Shaping a nanobody around a loop tyrosine

A tyrosine on a surface loop, followed by a leucine and a proline, marked this site on a GFA family protein from Hyphomonadaceae. The binder was a nanobody, numbered sequentially along its chain, as was the target. Every structure and outcome here came from computation, and none from experiment.

The target sequence was: MKTFTGGCQCGAVRYEVDGPLHFSAICHCPSCRKSAGAPMVGWVMFEQARLRCDRKGVTGFASSDGVMRSFCATCGTSLFFEADYLPGLVDITAESLDAPYPEVLPQAQIWTAHETESVKALAGMARFEALPPQS

The starting nanobody was: QVQLVESGGGLVQAGGSLRLSCAASGSISGVIYMGWYRQAPGKERELVAAIIIYIGLTYYADSVKGRFTISRDNAKNTVYLQMNSLKPEDTAVYYCAAIEHINELRYWGQGTQVTVSS

Backbone model:
Amino acid sequence: MKTFTGGCQCGAVRYEVDGPLHFSAICHCPSCRKSAGAPMVGWVMFEQARLRCDRKGVTGFASSDGVMRSFCATCGTSLFFEADYLPGLVDITAESLDAPYPEVLPQAQIWTAHETESVKALAGMARFEALPPQS
Amino acid sequence: QVQLVESGGGLVQAGGSLRLSCAASGSISGVIYMGWYRQAPGKERELVAAIIIYIGLTYYADSVKGRFTISRDNAKNTVYLQMNSLKPEDTAVYYCAAIEHINELRYWGQGTQVTVSS
């Protein structure tokens, strides 16, 4: 089984997780958007027993009964989603992983009914490889 | 606004079998999880078996592994719990539960009694 590594932006939280991964998706739901401050969030589902993380630097928010959304207490990087209705499972934010891992490429987009207008408009936006040119 | 209707409970002798059904209706497109819980008198409600619908991943409590099987009929939006080799300690009210993803809402059925006589 392959080992994936990741952590938060500031380095205070590090984790390792062994496969298999069960699902990889981009979620457009309002809760994920608000929690991460992002127009959509990539998730990769693993087994909790295969996750190794010293959670001393991790804090969380109970967004509903039996649900925990975890993030770095220092830098705020969103890390984990855990729920009592998903026993033994953890969703890890895809962008908290260290390397580009081909295995975590999203297999689906979920909740596109809540896709933002900004996301719908992406194909028509001006694109710059870096910052826009100065005039 | 998910409605859950359970059926299949009853009285059975130890070693026997029962099949529980839970039919979901209403706003079910957002339901990501269906599961079976049970509650014996004087005890807390415990998770027995569950299925994560769109990936088919299943969970079983240790006390029922190898004896109970959860399955799903997508066309009928129905989840089944096949209970084999029943023991008196399996006696409980069995509840179907569903989780709606977007609002994180939990829905419960009314429960069905399973009684296993020794």

That tyrosine was the target's Tyr85, and the binder's CDR1 and CDR3 both rested against it. CDR2 met the target's Leu86, Pro87 and a strand surface including Phe23 and Met45, while CDR3 also reached Trp111. Each mutant was made from the incumbent, the best design so far, and compared with it.

Changing glutamate 100 to valine and glutamate 104 to phenylalanine, both in CDR3, was predicted to weaken binding. The binder's Glu100 had grazed the target's Trp111, and Glu104 had hydrogen-bonded to the target's Ser64. The mutant could not be placed with confidence, so its contacts offered no explanation. The starting design stayed.

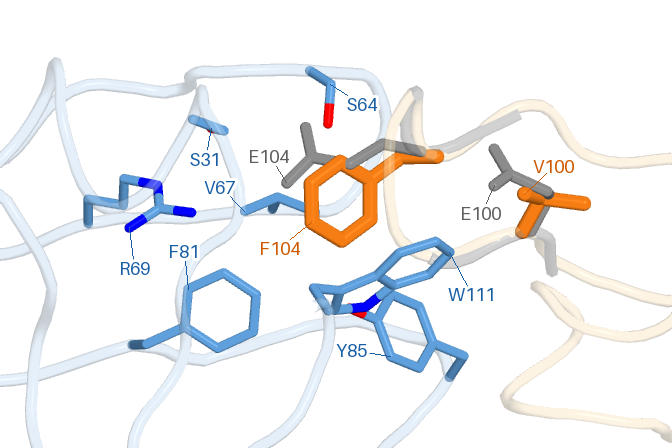
Glutamate 100 to valine and glutamate 104 to phenylalanine near the target's Ser64, Tyr85 and Trp111, with old side chains gray, new ones orange and target residues blue. These views use one predicted model apiece and draw its polar contacts as dashes; a bond that most other predictions lack is treated as absent in the text.

With isoleucine 99 to valine in CDR3, the modelled interaction got much stronger. Both side chains lay against the target's Tyr85, but now the binder's His101 did too, Glu104 hydrogen-bonded to it, and Tyr33 reached the target's Pro87. Losing a methyl group may have let the neighbours settle closer. This became the incumbent.

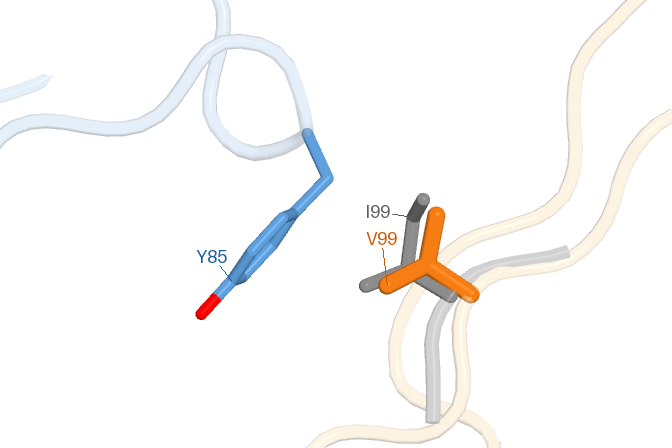
Isoleucine 99 to valine beside the target's Tyr85.

Isoleucine 55 to asparagine in CDR2, with isoleucine 102 to threonine in CDR3, was predicted to be very damaging. Asn55 kept the target's Phe23 but lost Met45. Thr102 lost the target's Cys29, though its backbone hydrogen-bonded to Ser31, and the binder's His101 lost its hydrogen bond to Trp111. Polar groups probably served these greasy surfaces poorly, but neither change could be blamed individually. Both were dropped.

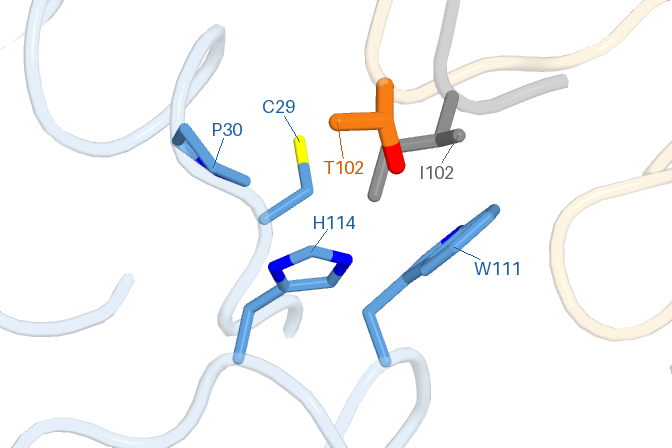
Isoleucine 102 to threonine with the target's Cys29, Pro30, Trp111 and His114.

In CDR1, glycine 30 to asparagine and tyrosine 33 to threonine were together predicted to boost binding. Asn30 lay against the target's Trp111, which glycine had hardly reached. Thr33 gave up the target's Pro87 but stayed on Tyr85 and added a hydrogen bond to its backbone. Either could have supplied the gain, and both were carried forward.

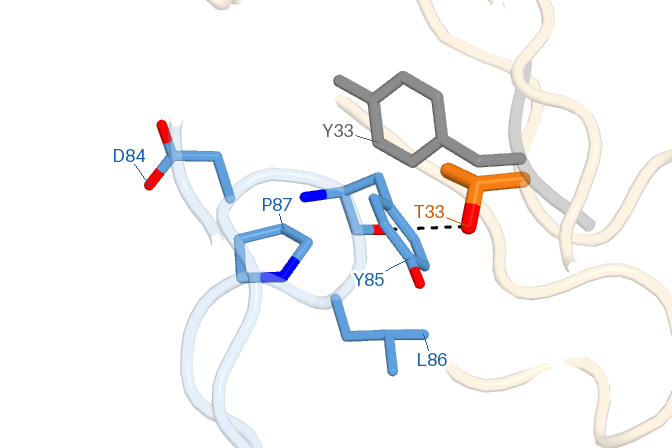
Tyrosine 33 to threonine along the target's loop from Asp84 to Pro87.

Histidine 101 to proline in CDR3 was predicted to be advantageous. Proline kept the target's Tyr85 but lost histidine's packing and hydrogen bond with Trp111, and the binder's Glu104 lost its hydrogen bonds too. The contacts did not explain the gain; perhaps proline's ring held the loop in a useful shape. This mutant took over as incumbent.

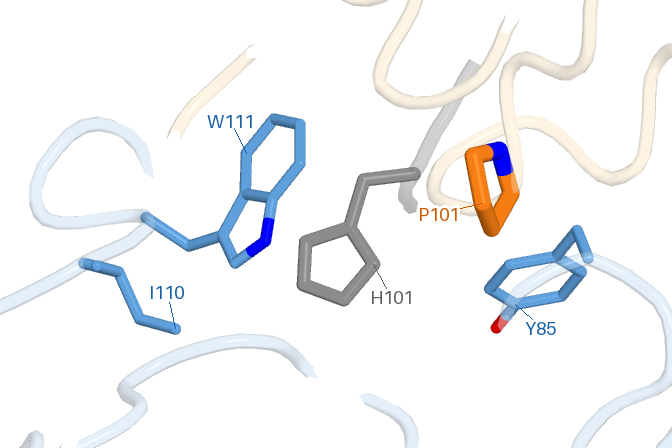
Histidine 101 to proline near the target's Tyr85 and Trp111.

Glutamate 104 to aspartate was predicted to be tolerated, with no real gain. Glutamate had rested on the target's Ser64, whereas the shorter acid only brushed Ser64 and Asp65, suggesting that this contact mattered little. The incumbent stayed.

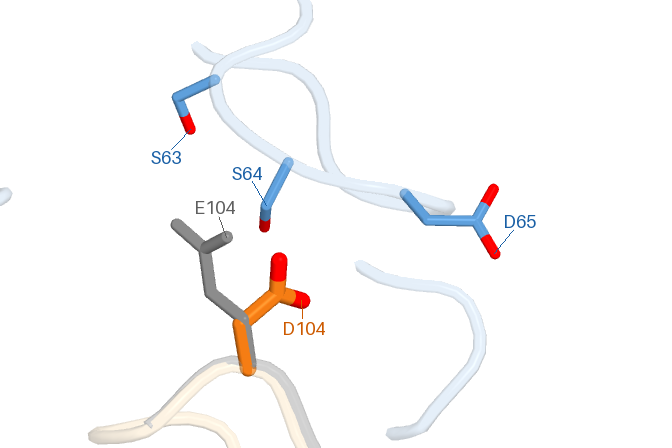
Glutamate 104 to aspartate near the target's Ser64 and Asp65.

Leucine 57 to histidine in CDR2 left predicted binding about level. The ring kept the target's Leu89 but lost His22. Nearby, the binder's Ile52 gained Leu89 while Ile55 lost Met45, possibly an even trade. The change was not kept.

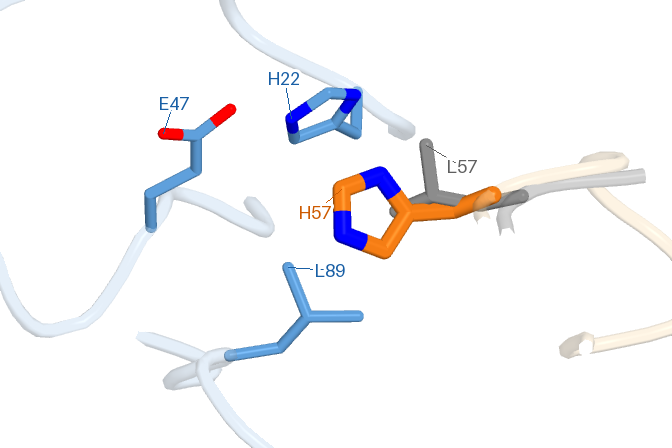
Leucine 57 to histidine beside the target's His22 and Leu89.

The modelled interaction got weaker with proline 101 to tyrosine. Yet tyrosine kept the target's Tyr85, added Cys29, Phe81 and Trp111, and hydrogen-bonded to Arg69. Since proline had now beaten both histidine and tyrosine, compactness or rigidity seemed to count for more here than extra contacts. Proline remained.

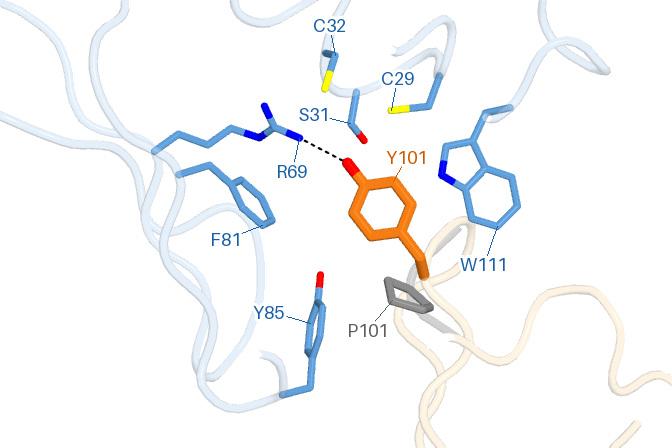
Proline 101 to tyrosine among the target's Cys29, Arg69, Phe81, Tyr85 and Trp111.

Threonine 33 to isoleucine, paired with arginine 106 to lysine in CDR3, was predicted to diminish binding sharply. Isoleucine touched the target's Tyr85 and Leu86 but had no hydroxyl for the backbone hydrogen bond. Arginine had formed a salt bridge with the target's Asp84 and a hydrogen bond to the backbone of Asp65, whereas lysine found no lasting partner. Polar anchors vanished in both loops, and the mutant was set aside.

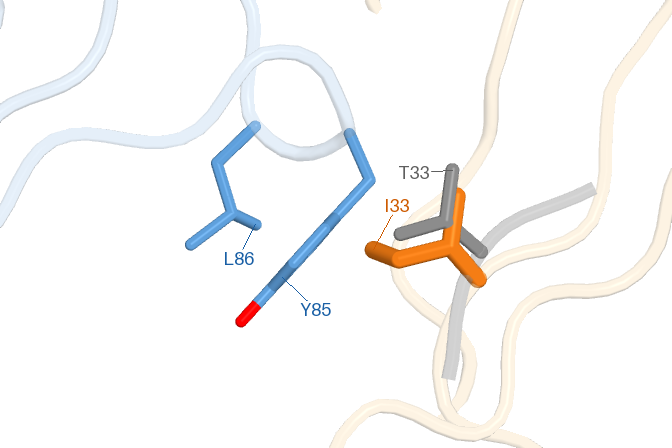
Threonine 33 to isoleucine against the target's Tyr85 and Leu86.

Isoleucine 32 to valine in CDR1, combined with glutamate 104 to aspartate, was predicted to strengthen binding. Val32 kept the target's Tyr85 and added Trp111, while Asp104 only skimmed Ser64. Because the aspartate alone had made no difference, the valine was the likelier cause, perhaps fitting better between the aromatic rings. Both changes entered the incumbent.

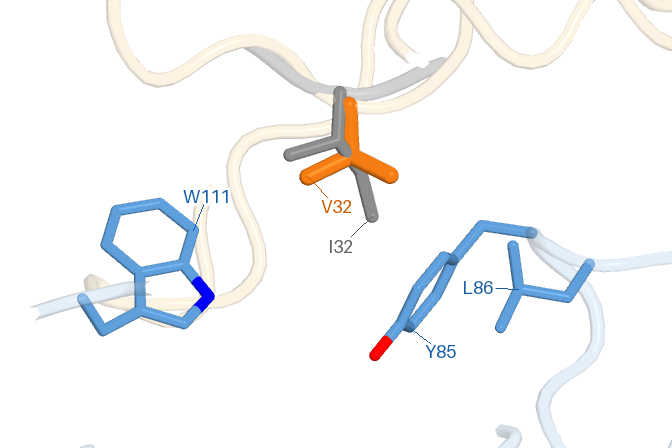
Isoleucine 32 to valine with the target's Tyr85 and Trp111.

A CDR2 mutant carrying isoleucine 52 to threonine and leucine 57 to lysine was predicted to be harmful. Thr52 largely withdrew from the target's Leu86, and the binder's Ile55 lost Met45. Lys57 kept leucine's contacts and added a salt bridge to the target's Glu47, which apparently could not offset the lost packing. Neither was retained.

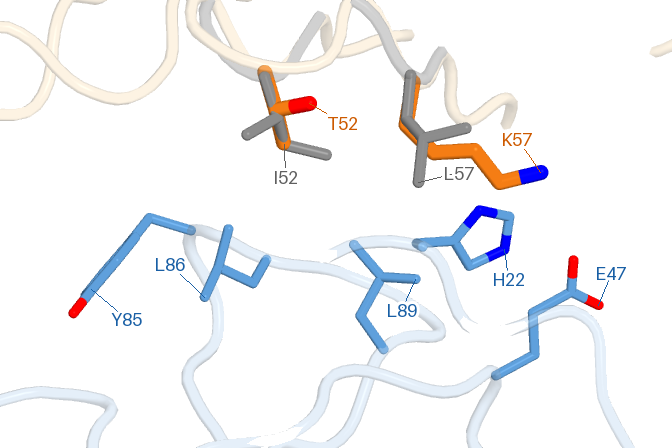
Isoleucine 52 to threonine and leucine 57 to lysine near the target's His22, Glu47, Leu86 and Leu89.

Tyrosine 59 to proline in CDR2, together with arginine 106 to lysine, was predicted to diminish binding. Pro59 still met the target's Pro87, but lysine again lost the links to Asp84 and Asp65. Arginine's broad guanidinium group may be needed to span both, although the proline could also have disturbed the binder's backbone. The incumbent held.

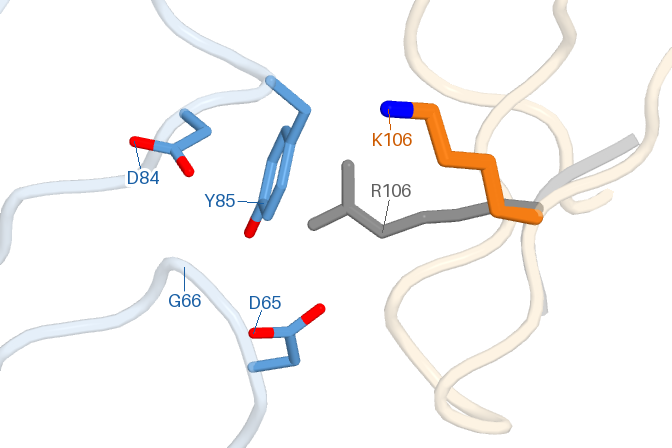
Arginine 106 to lysine near the target's Asp65 and Asp84.

For leucine 57 to proline, the prediction was weaker binding. Proline retained the target's His22 but lost Leu89, the reverse of what histidine had done. Reaching Leu89 may have mattered more, or the backbone may have resisted proline. Leucine stayed.

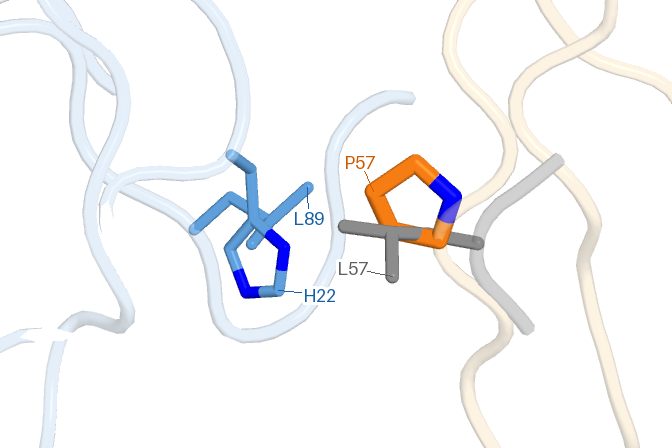
Leucine 57 to proline beside the target's His22 and Leu89.

Isoleucine 52 to threonine, on its own, was predicted to be damaging. The smaller, more polar side chain made only glancing contact with the target's Leu86, so hydrophobic reach seemed important here. This change could also have accounted for the earlier loss alongside Lys57. It was discarded.

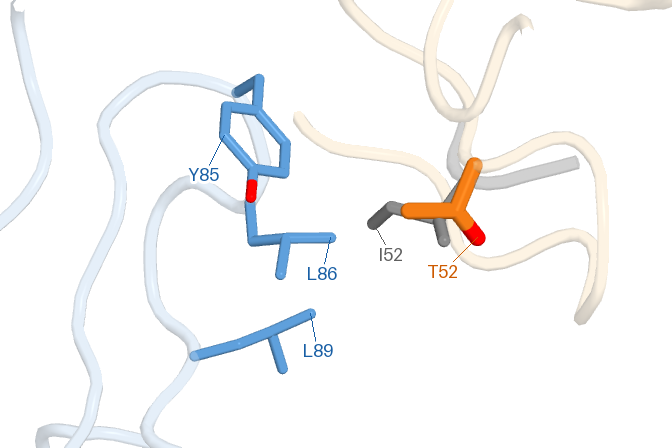
Isoleucine 52 to threonine near the target's Leu86.

Leucine 57 to histidine, now in the incumbent carrying Val32 and Asp104, was predicted to be harmless. Histidine again held the target's Leu89 and let go of His22, while the binder's Ile55 lost Met45. With nothing gained, leucine was kept.

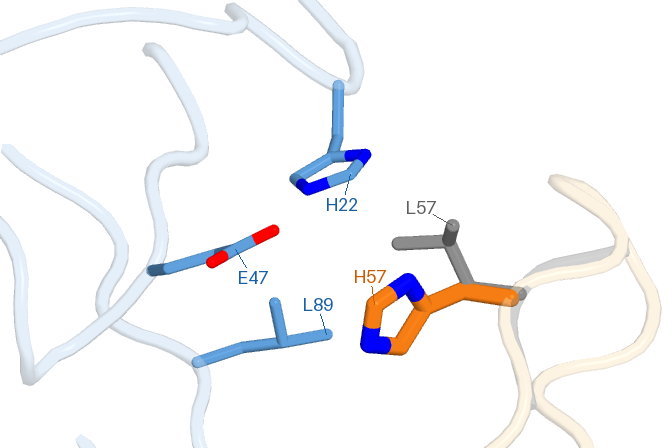
Leucine 57 to histidine with the target's His22, Glu47 and Leu89.

When isoleucine 52 to phenylalanine was joined with isoleucine 55 to asparagine, the modelled interaction got weaker. Phe52 kept the target's Leu86 and reached Met45. Asn55 traded packing on Phe23 and Met45 for a hydrogen bond to the backbone of the target's His22. That was plausibly a poor exchange on a nonpolar patch, though the bulky phenylalanine could have contributed. The incumbent stood.

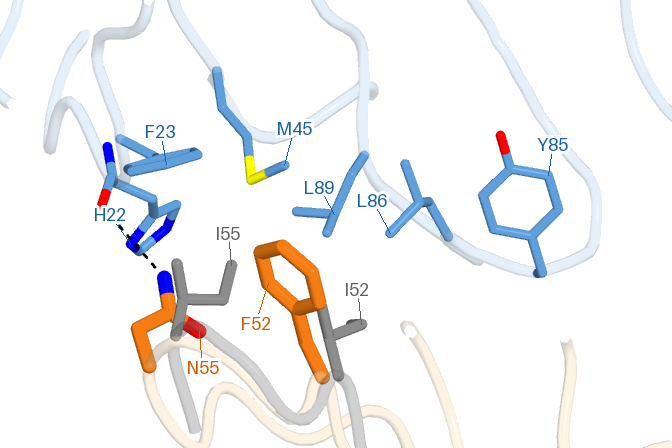
Isoleucine 52 to phenylalanine and isoleucine 55 to asparagine near the target's His22, Phe23, Met45 and Leu86.

Leucine 57 to tyrosine made little difference to predicted binding. Tyrosine kept the target's His22 and Leu89 and extended to Glu47, while the binder's Tyr59 gained Gly88 and Ile55 lost Met45. There seemed to be room for a ring but no reward, and it was not adopted.

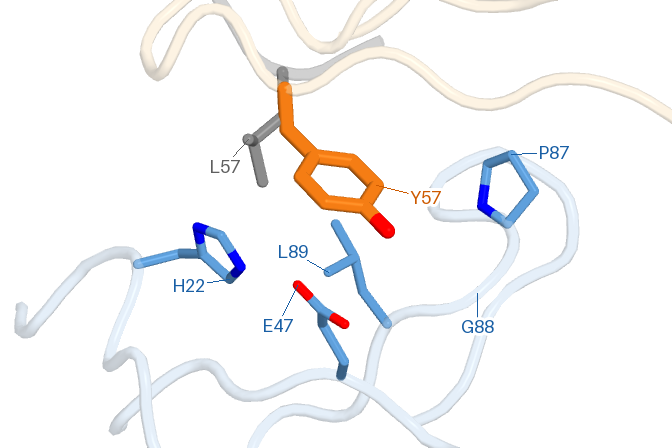
Leucine 57 to tyrosine among the target's His22, Glu47 and Leu89.

Threonine 33 to leucine with tyrosine 59 to aspartate was predicted to weaken binding greatly. Leu33 touched the target's Tyr85 and Pro87 but lacked the backbone hydrogen bond. Asp59 put a charge against Pro87, and the binder's framework Leu47 lost contact with that proline. Either change could have been costly, and neither was kept.

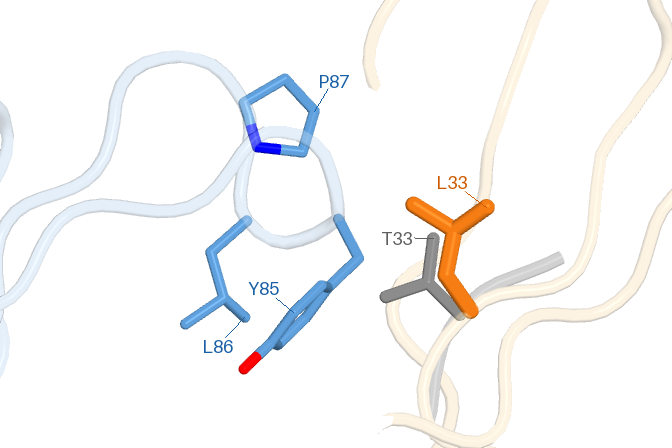
Threonine 33 to leucine along the target's Tyr85, Leu86 and Pro87.

The best design overall therefore carried Asn30, Val32, Thr33, Val99, Pro101 and Asp104. It had a confidently modelled interface and was predicted to bind far more strongly than the start.

Its sequence was: QVQLVESGGGLVQAGGSLRLSCAASGSISNVVTMGWYRQAPGKERELVAAIIIYIGLTYYADSVKGRFTISRDNAKNTVYLQMNSLKPEDTAVYYCAAVEPINDLRYWGQGTQVTVSS

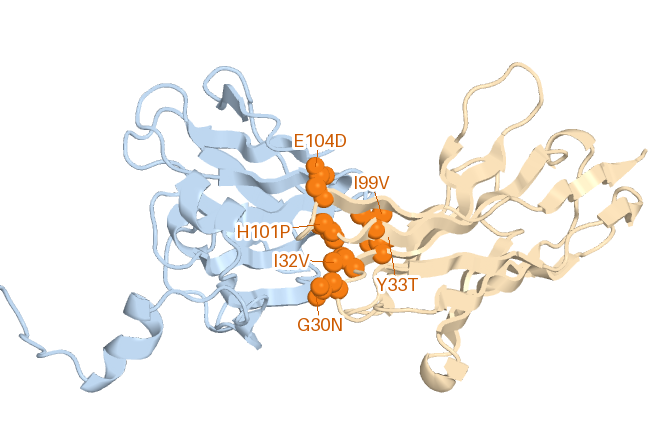
The final complex, with the target pale blue, the binder pale orange and side chains that differ from the start as orange spheres.

The predictions favored compact side chains around the target's Tyr85: valine at binder positions 32 and 99, proline at 101, and threonine at 33 to hydrogen-bond with the backbone. In the favored design, the binder's Asn30, Val32 and Ile102 covered the target's Trp111, and Arg106 linked Asp84 and Asp65. The remaining surface called for hydrophobic partners, with the binder's Ile52 on Leu86, Tyr54 and Ile55 on Phe23, and Leu47 and Tyr59 on Pro87. Position 57 accepted leucine, histidine or tyrosine, and 104 either acid.

The clearest things to avoid were threonine at 52, proline at 57 and tyrosine at 101. Asparagine at 55, threonine at 102, nonpolar replacements for Thr33, proline or aspartate at 59 and lysine at 106 also looked unfavorable, though only in paired changes. Above all, the predictions favored a close fit around Tyr85 over simply adding contacts.